Client: Which surface does the binder cover on this target, the phenylpyruvate tautomerase PptA from Alphaproteobacteria? My design is a 66-residue minibinder.

The target sequence is: MPIMFLSAAEGTFDQAAKDEIAEKLTDLGAECERLARTPFIRSTTYLHFCDLPAGDIYHGGKRATAKIATLLVNALEGGFDATAKEVFMERATKILGDASGQSGRVPAYVIFRDVSNISLGLFGGTATLKDLREPDPDAKPI

The starting design is: GEEEEEESDAEYRERLEELAEEFFEQLISEDRLDEAREDFGADPNDERQLRLYAYSEAMAYLRENA

In silico complex, binder last:
């Protein structure tokens, strides 16, 4: 946790950039949510790169001419406090800008979707913030 | 496991806010505003963004030194 989707035009992030983004966003999310520092909890952070054909990316009603990106962050309610969400937005935007060769104003949306405990399942059961902060010490990574 | 006294979320946030204030004051007194701009994108003339950077640094510190 969190569960993230990053949408951008194919070619915005090459494979090395994707690997870097995944590492950095995983570390950032765990820091901002105060997650347990175990291989198991780290393995519960999902990131999907949703690369779209260039013809499928629009902004302002026109085919994109900027390297726009949208990062959707699904997180358990209460995991990020309000200030931590702002920190995550700033740092994630810089991570995406650096990874796509953009400086200055990076055209990236970062959108939080808070998920209640009753609306999140993993391994067929509900997961709580306490479970993510105080996991079974013997739990093996996914 | 064994029972251990754990820091509550409120206690953690209080410690974090205290450290973030300390880091903000150091950022200003040591004139490290370029660091905030380069590392975080904070406008050196925007106190709110500088405090946000200090909060980020405090979270990183507590995670590594908890």
């Amino acid at each position: 946790m969190p569960i993230m989707f990053l949408s951008a035009a194919e070619g915005t992030f090459d494979q090395a950039a994707k690997d870097e983004i995944a590492e950095k966003l995983t570390d950032l999310g765990a820091e901002c949510e105060r997650l347990a520092r175990t291989p198991f909890i780290r393995s519960t952070t999902y990131l999907h790169f949703c690369d779209l054909p260039a013809g499928d990316i629009y902004h302002g009603g026109k085919r994109a001419t900027a390297k726009i990106a949208t990062l959707l962050v699904n997180a358990l309610e209460g995991g990020f406090d309000a200030t931590a969400k702002e920190v995550f937005m700033e740092r994630a935007t810089k991570i995406l800008g650096d990874a796509s060769g953009q400086s200055g104003r990076v055209p990236a949306y970062v959108i939080f979707r808070d998920v209640s405990n009753i609306s999140l399942g993993l391994f067929g059961g509900t997961a709580t913030l306490k479970d993510l902060r105080e996991p079974d010490p013997d739990a093996k990574p996914i | 496991g064994e029972e251990e006294e754990e820091e509550s979320d409120a206690e953690y946030r209080e410690r974090l806010e205290e450290l973030a204030e300390e880091f903000f004051e150091q950022l200003i007194s040591e004139d490290r505003l370029d660091e905030a701009r380069e590392d975080f994108g904070a406008d050196p003339n925007d106190e709110r963004q500088l405090r946000l950077y200090a909060y980020s640094e405090a979270m990183a510190y507590l995670r590594e030194n908890a």

Consultant: It covers two helices and nearby loops, where a small nonpolar patch lies among charged side chains. Every structure and binding effect we discuss is computed, with nothing measured.

Client: Let's compare each candidate with the parent, meaning the best design so far. Give me a call on A60S with R63Y: keep, cut, or indifferent?

Consultant: Keep; predicted binding improves, and this becomes the parent. Both mutations sit in the binder's third helix. Ala60 only grazes the target's Glu31, whereas Ser60 hydrogen bonds to target Glu31 and Arg91. Binder Arg63 lies against target Ala30, Glu31 and Arg37, putting two positive charges close together. Tyr63 keeps that packing without the charge and also reaches target Arg34. Relief of repulsion plausibly helps, but either mutation could be responsible.

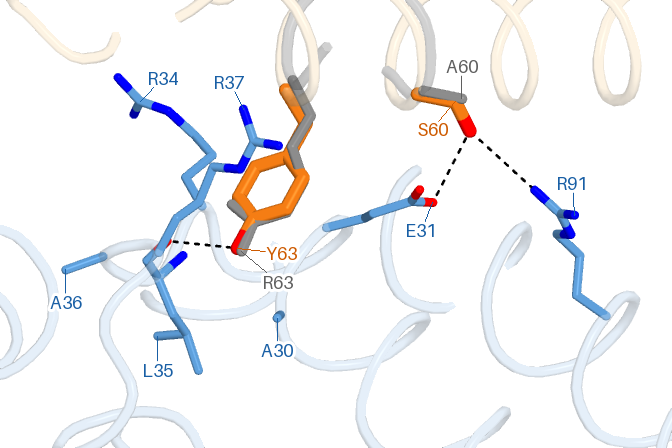
R63Y and A60S, with old side chains gray, new ones orange, and target residues including Glu31, Arg37 and Arg91 blue. In every panel, a dashed line is a polar contact in that particular model; only those that persist from model to model count as bonds in the text.

Client: Does D9Y with S56Q do anything to binding at all?

Consultant: Yes, it greatly weakens predicted binding, and no reliable bound arrangement emerges. In the parent, first-helix Asp9 forms salt bridges with target Arg34 and Arg133, while third-helix Ser56 touches target Val87 and hydrogen bonds to target Arg91. Tyrosine cannot replace aspartate's charge, a likely cost, though glutamine may contribute too.

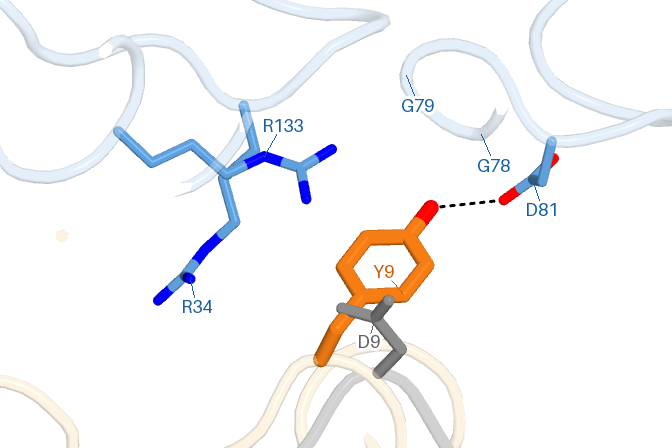
D9Y beside target Arg34, Asp81 and Arg133.

Client: Does R37E strengthen how the binder holds onto the target?

Consultant: No, predicted binding stays roughly where it is, so the parent stands. This is the binder's own Arg37, in its second helix. Neither it nor the glutamate makes lasting contact with the target, which probably explains why reversing the charge matters so little.

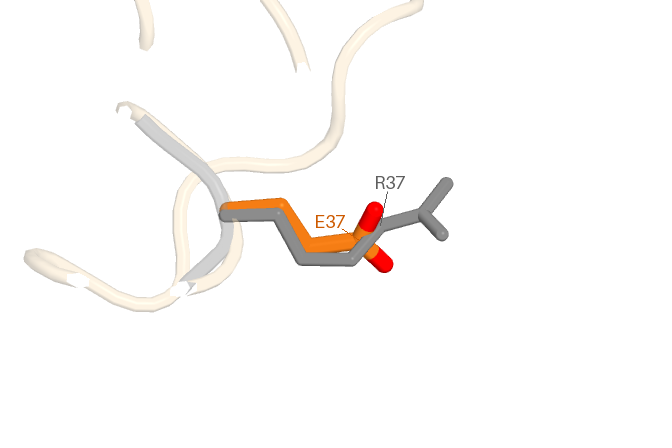
R37E on the binder, with no target residue near enough to draw.

Client: What is the expected binding outcome of E7W with L52N?

Consultant: Probably much diminished binding. In the binder's opening loop, Glu7 brushes target Arg34, and tryptophan finds no steady partner. In its third helix, Leu52 rests against target Glu86, Val87 and Glu90. Asparagine hydrogen bonds to both glutamates but loses the valine, suggesting that polar bonds are a poor substitute for nonpolar packing here, although the tryptophan's share is unknown.

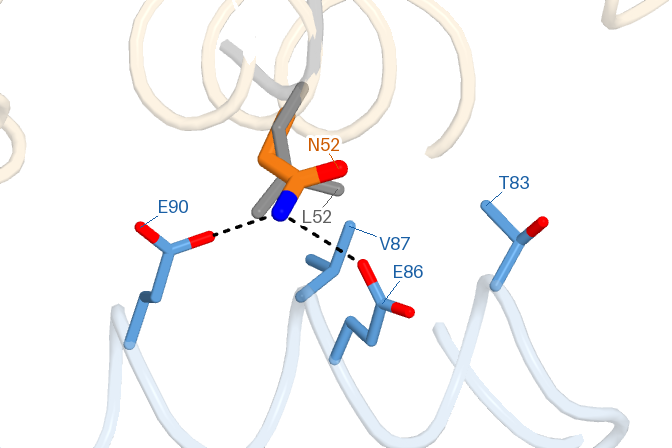
L52N beside target Thr83, Glu86, Val87 and Glu90.

Client: Is binding lost with E38F and Y63K?

Consultant: Yes, predicted binding declines sharply, and the binder's placement becomes uncertain. The parent's Glu38, in the second helix, has a backbone hydrogen bond with target Lys94, and phenylalanine removes a negative charge near that lysine. Binder Lys63 gives up the aromatic ring and would return positive charge to the neighborhood of target Arg37. Either could hurt.

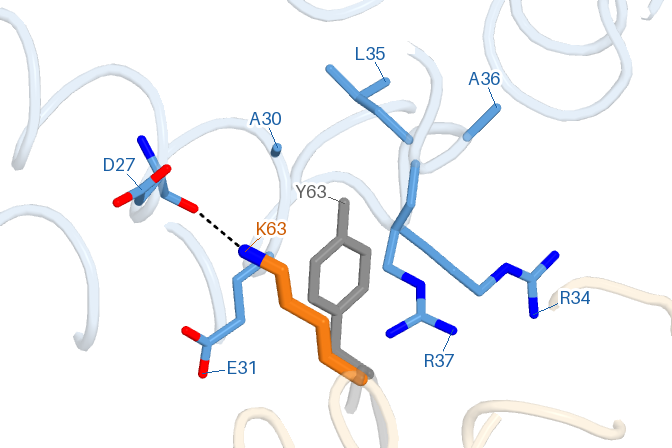
Y63K among target Ala30, Glu31, Arg34 and Arg37.

Client: Give me a call on A66Q: keep, cut, or indifferent?

Consultant: Keep; modelled binding improves, giving us a new parent. At the binder's C-terminus, Ala66 has no stable contact. Glutamine lies against target Ala36 and Arg37 and hydrogen bonds to the backbone of target Leu35 and Arg37. Its reach and amide group seem well suited to that loop. Elsewhere, binder Glu7 gains a salt bridge with target Arg34, while binder Tyr63 loses its contacts with target Arg34 and Leu35.

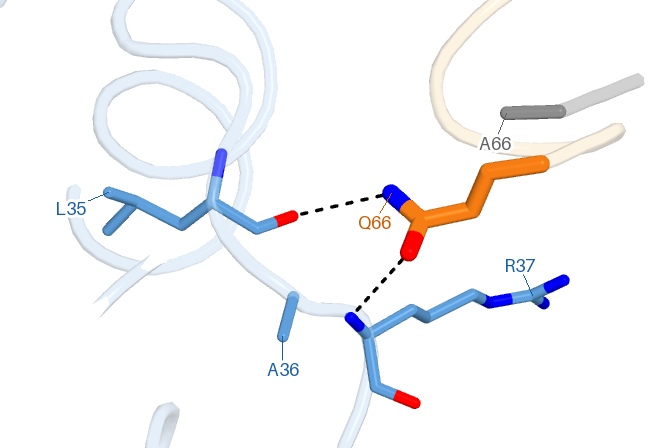
A66Q next to target Leu35, Ala36 and Arg37.

Client: Does R13H with Y63H do anything to binding at all?

Consultant: Yes, it weakens it in the predictions. The binder's first-helix Arg13 has a salt bridge with target Asp81, which histidine reduces to a hydrogen bond. Binder His63 retains tyrosine's packing partners and adds hydrogen bonds to the backbone of target Ala30 and Leu35, but binder Gln66 loses its bond to target Arg37. The new bonds apparently don't offset the losses.

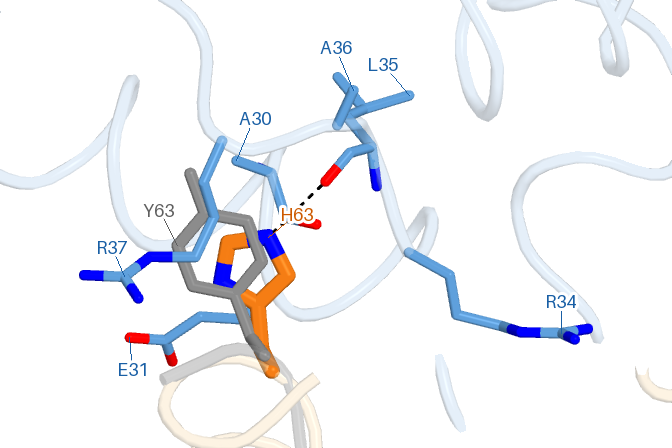
Y63H with target Ala30, Glu31, Arg34, Leu35 and Arg37.

Client: Does E6R with R48H strengthen the binder's hold?

Consultant: No, computed binding gets far weaker, with no trustworthy picture of the complex. In the parent, loop residue Glu6 pairs with target Lys130 while lying against target Glu134, and third-helix Arg48 pairs with target Glu86. Reversing one charge and replacing the other with a shorter, mostly neutral histidine could break both salt bridges.

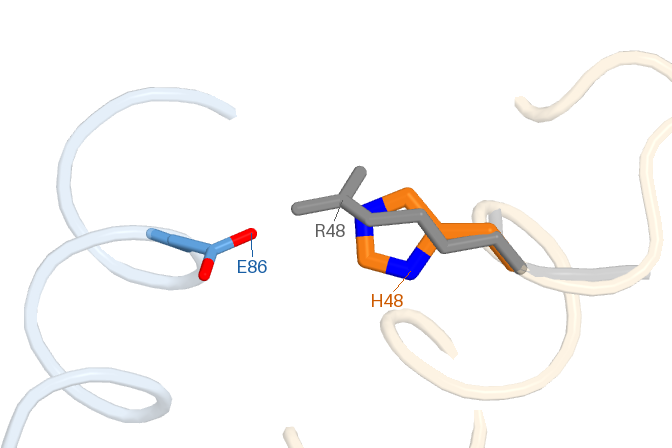
R48H near target Glu86, with the candidate laid onto the parent's pose.

Client: What is the expected binding outcome of S60D with Y63R?

Consultant: Probably greatly diminished binding, and the binder cannot be placed with confidence. Its Ser60 sits at the edge of target Glu31, so aspartate would bring two acids together. Arginine at binder position 63 would again face target Arg37. The starting design accommodates that arginine, which casts some suspicion on the aspartate without isolating it.

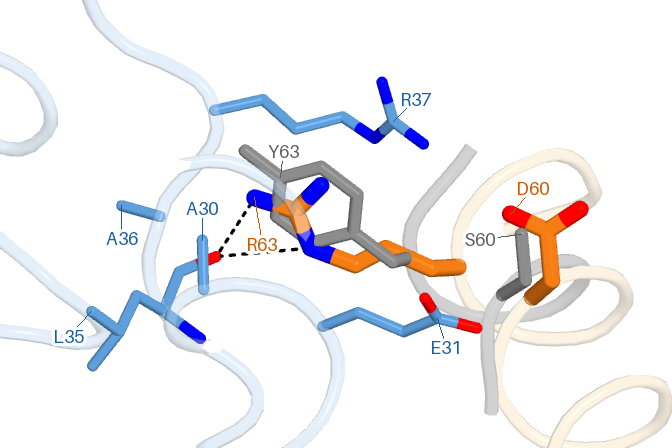
Y63R and S60D near target Ala30, Glu31 and Arg37.

Client: Is binding lost with L52A and Q66M?

Consultant: Yes, predicted binding falls steeply. Binder Ala52 only skims target Val87 and Glu90, where leucine packs against target Glu86 and Val87. Binder Met66 lacks glutamine's amide, loses the hydrogen bonds to the target backbone and just brushes the loop. The candidate seems to loosen two separate holds at once.

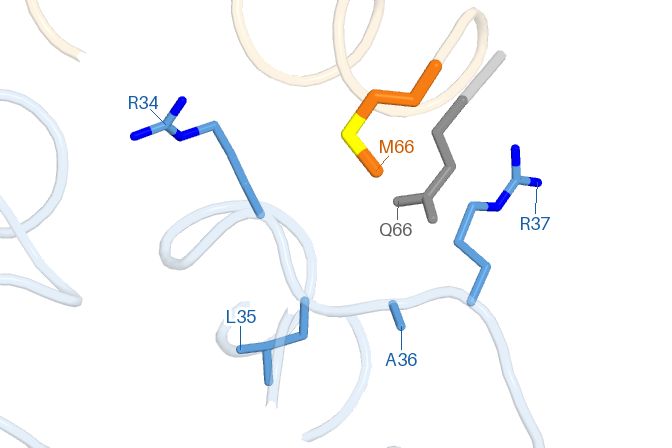
Q66M beside target Arg34, Leu35, Ala36 and Arg37.

Client: Your call on R13K: keep, cut, or indifferent?

Consultant: Indifferent; predicted binding is flat, and the parent retains Arg13. Lysine makes the same salt bridge with target Asp81, so a long, positively charged side chain of either kind appears to serve.

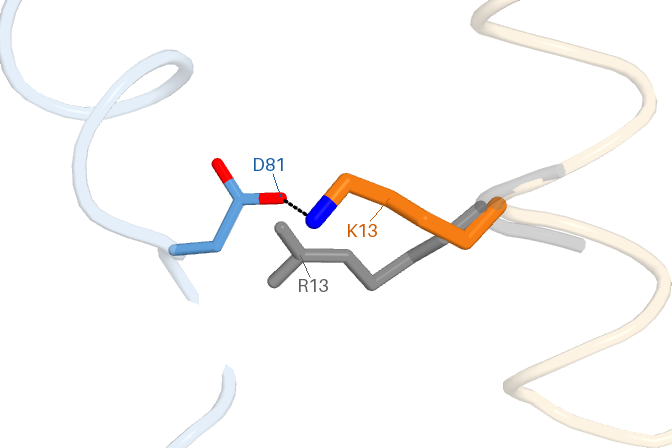
R13K facing target Asp81.

Client: Does F40Q with Y63K do anything to binding?

Consultant: Yes, it is predicted to weaken it severely, leaving no dependable pose. The parent's Phe40, in the second helix, lies against target Glu90 and Arg91, whose hydrocarbon stems can support a ring. Glutamine offers less nonpolar surface. Both candidates with binder Lys63 fare badly, consistent with repulsion from target Arg37, but each carries another mutation.

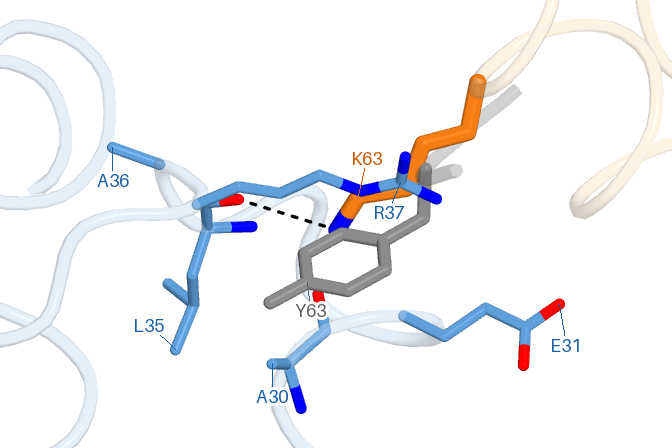
Y63K alongside target Ala30, Glu31, Leu35 and Arg37.

Client: Does S56A with Y63A strengthen how the binder holds on?

Consultant: No, modelled binding gets much weaker. Binder Ala56 still touches target Val87 and has a backbone hydrogen bond with target Arg91. Binder Ala63 keeps only target Glu31, losing Ala30 and Arg37, and the binder's Glu64 and Gln66 lose hydrogen bonds nearby. The missing ring looks like the larger cost, though serine's hydroxyl goes as well.

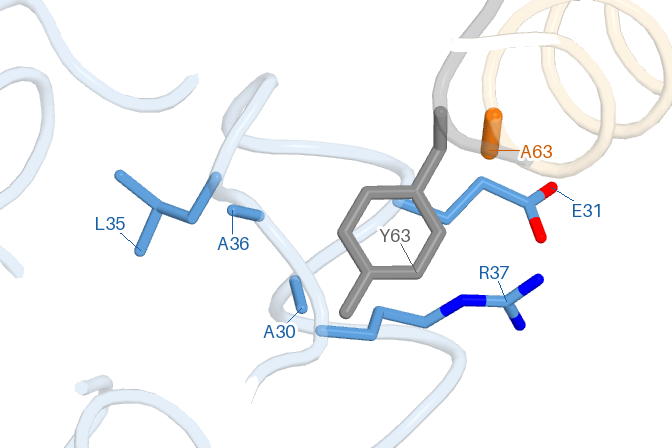
Y63A near target Ala30, Glu31 and Arg37.

Client: What is the expected binding outcome of M59A?

Consultant: Probably far poorer binding. Met59, in the binder's third helix, reaches into the nonpolar patch formed by target Cys32, Ala84 and Val87. With alanine, the binder adopts a different pose, and that residue meets target Leu35 and Ala36 instead. Since this mutation comes alone, it is good evidence that the long, flexible methionine anchors the helix.

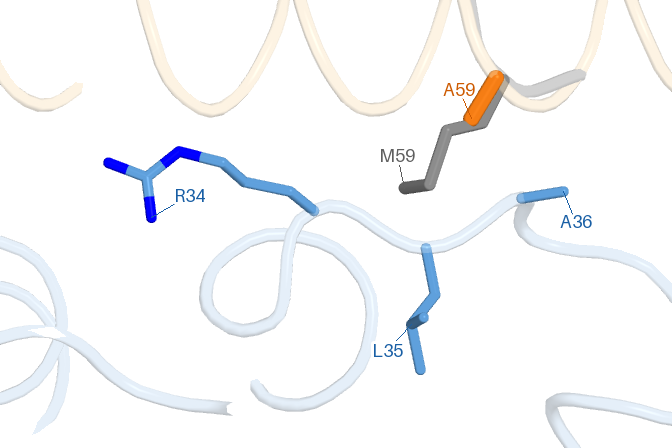
M59A near target Arg34, Leu35 and Ala36, with the parent laid onto the candidate's pose.

Client: Is binding lost with E57L?

Consultant: No, it's predicted to be preserved, with no gain to displace the parent. The binder's third-helix Glu57 forms a salt bridge with target Arg91, which leucine hardly reaches. That bridge seems dispensable, perhaps because water competes for the charges or because small contact changes elsewhere compensate.

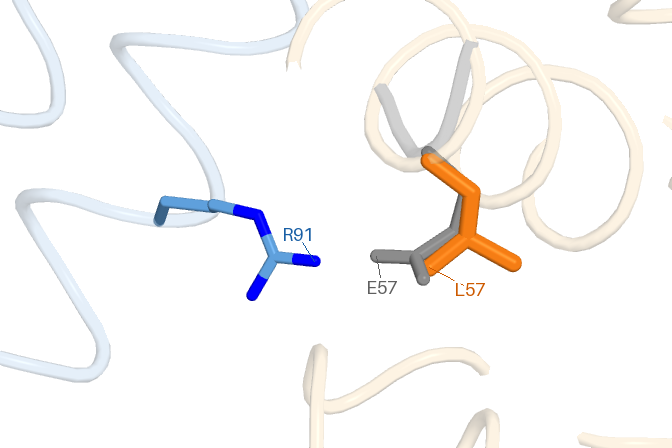
E57L beside target Arg91.

Client: Give me a call on D9E with R48L: keep, cut, or indifferent?

Consultant: Cut; computed binding worsens greatly. Binder Glu9 keeps aspartate's salt bridges with target Arg34 and Arg133, but binder Leu48 loses the one with target Glu86 and finds no replacement. The pose also shifts. The lost charge pair is a likely cause, although the longer acid might itself nudge the binder out of place.

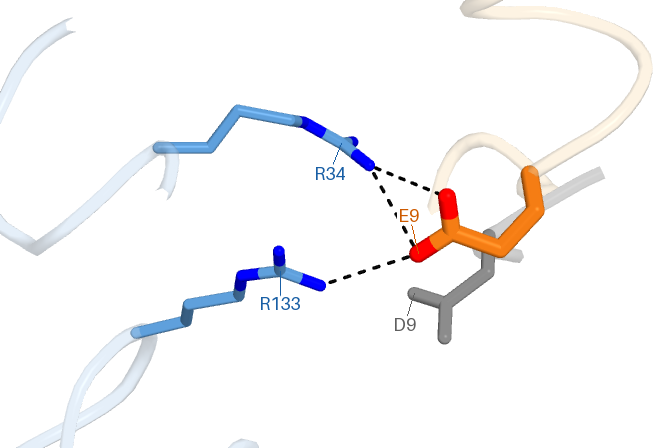
D9E with target Arg34 and Arg133.

Client: Does R48H with E64I do anything to binding at all?

Consultant: Yes, expected binding is far weaker, and there is no convincing docked structure. The parent's Arg48 and Glu64 form salt bridges from opposite ends of the third helix, to target Glu86 and Arg37 respectively, and both presumably go. Every candidate replacing Arg48 does badly, though none replaces it alone.

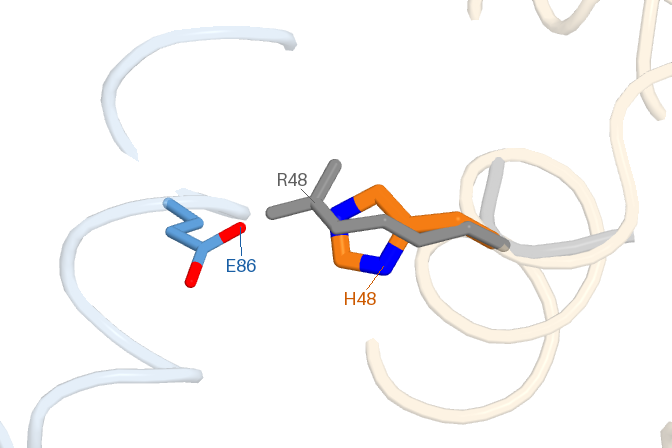
R48H by target Glu86, with the candidate superimposed on the parent's pose.

Client: Does E6M with S56Y strengthen how the binder holds onto the target?

Consultant: Yes, it strengthens predicted binding, and both mutations are kept. Binder Tyr56 preserves serine's contact with target Val87 and hydrogen bond to target Arg91, while adding packing against target Leu28 and Arg91. Binder Met6 gives up the salt bridge with target Lys130 but rests on target Glu134 without repulsion. Fuller packing and less charge conflict may both contribute.

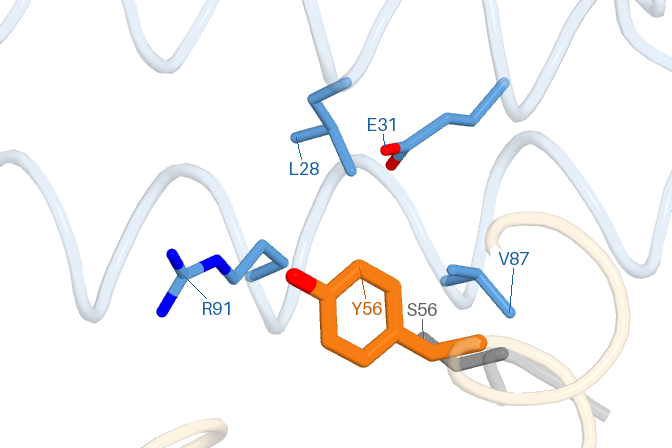
S56Y among target Leu28, Glu31, Val87 and Arg91.

Client: Which design comes out best overall?

Consultant: That candidate, which carries E6M, S56Y, A60S, R63Y and A66Q. It is predicted to bind far better than the starting design, with a confidently modelled interface.

Its sequence is: GEEEEMESDAEYRERLEELAEEFFEQLISEDRLDEAREDFGADPNDERQLRLYAYYEAMSYLYENQ

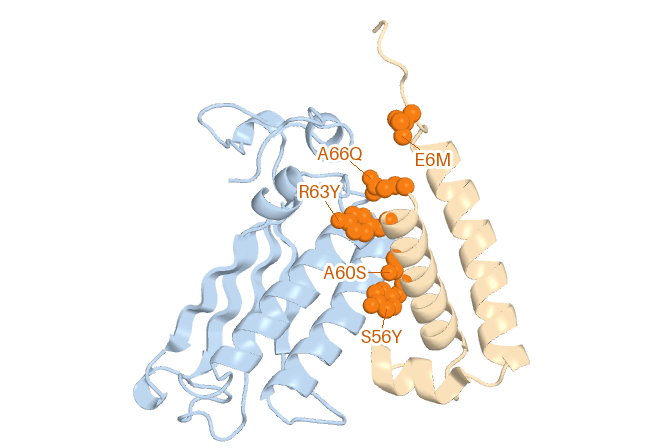
The whole final complex, with the target pale blue, the binder pale orange, and side chains that differ from the start as orange spheres.

Client: So what does this target want from a binder?

Consultant: The predictions favor a helix that covers the patch around target Val87 with substantial nonpolar or aromatic side chains, here Leu52, Tyr56 and Met59, flanked by the binder's Phe40. Near target Glu31 and Arg37, they favor a small neutral hydrogen bonder at binder position 60, tyrosine at 63, and an amide at 66 to reach the loop backbone. Around the rim, they favor complementary charges: binder Asp9 with target Arg34 and Arg133, binder Arg13 or Lys13 with target Asp81, and binder Arg48 with target Glu86. The evidence is cleanest for Met59 and Gln66, since most other mutations come in pairs.

Binder positions 37 and 57 appear tolerant. The predictions argue against shrinking the packing residues, making position 52 polar, stripping the charge from 9 or 48, or placing an acid at 60 or a positive charge at 63, where the target presents the same charge.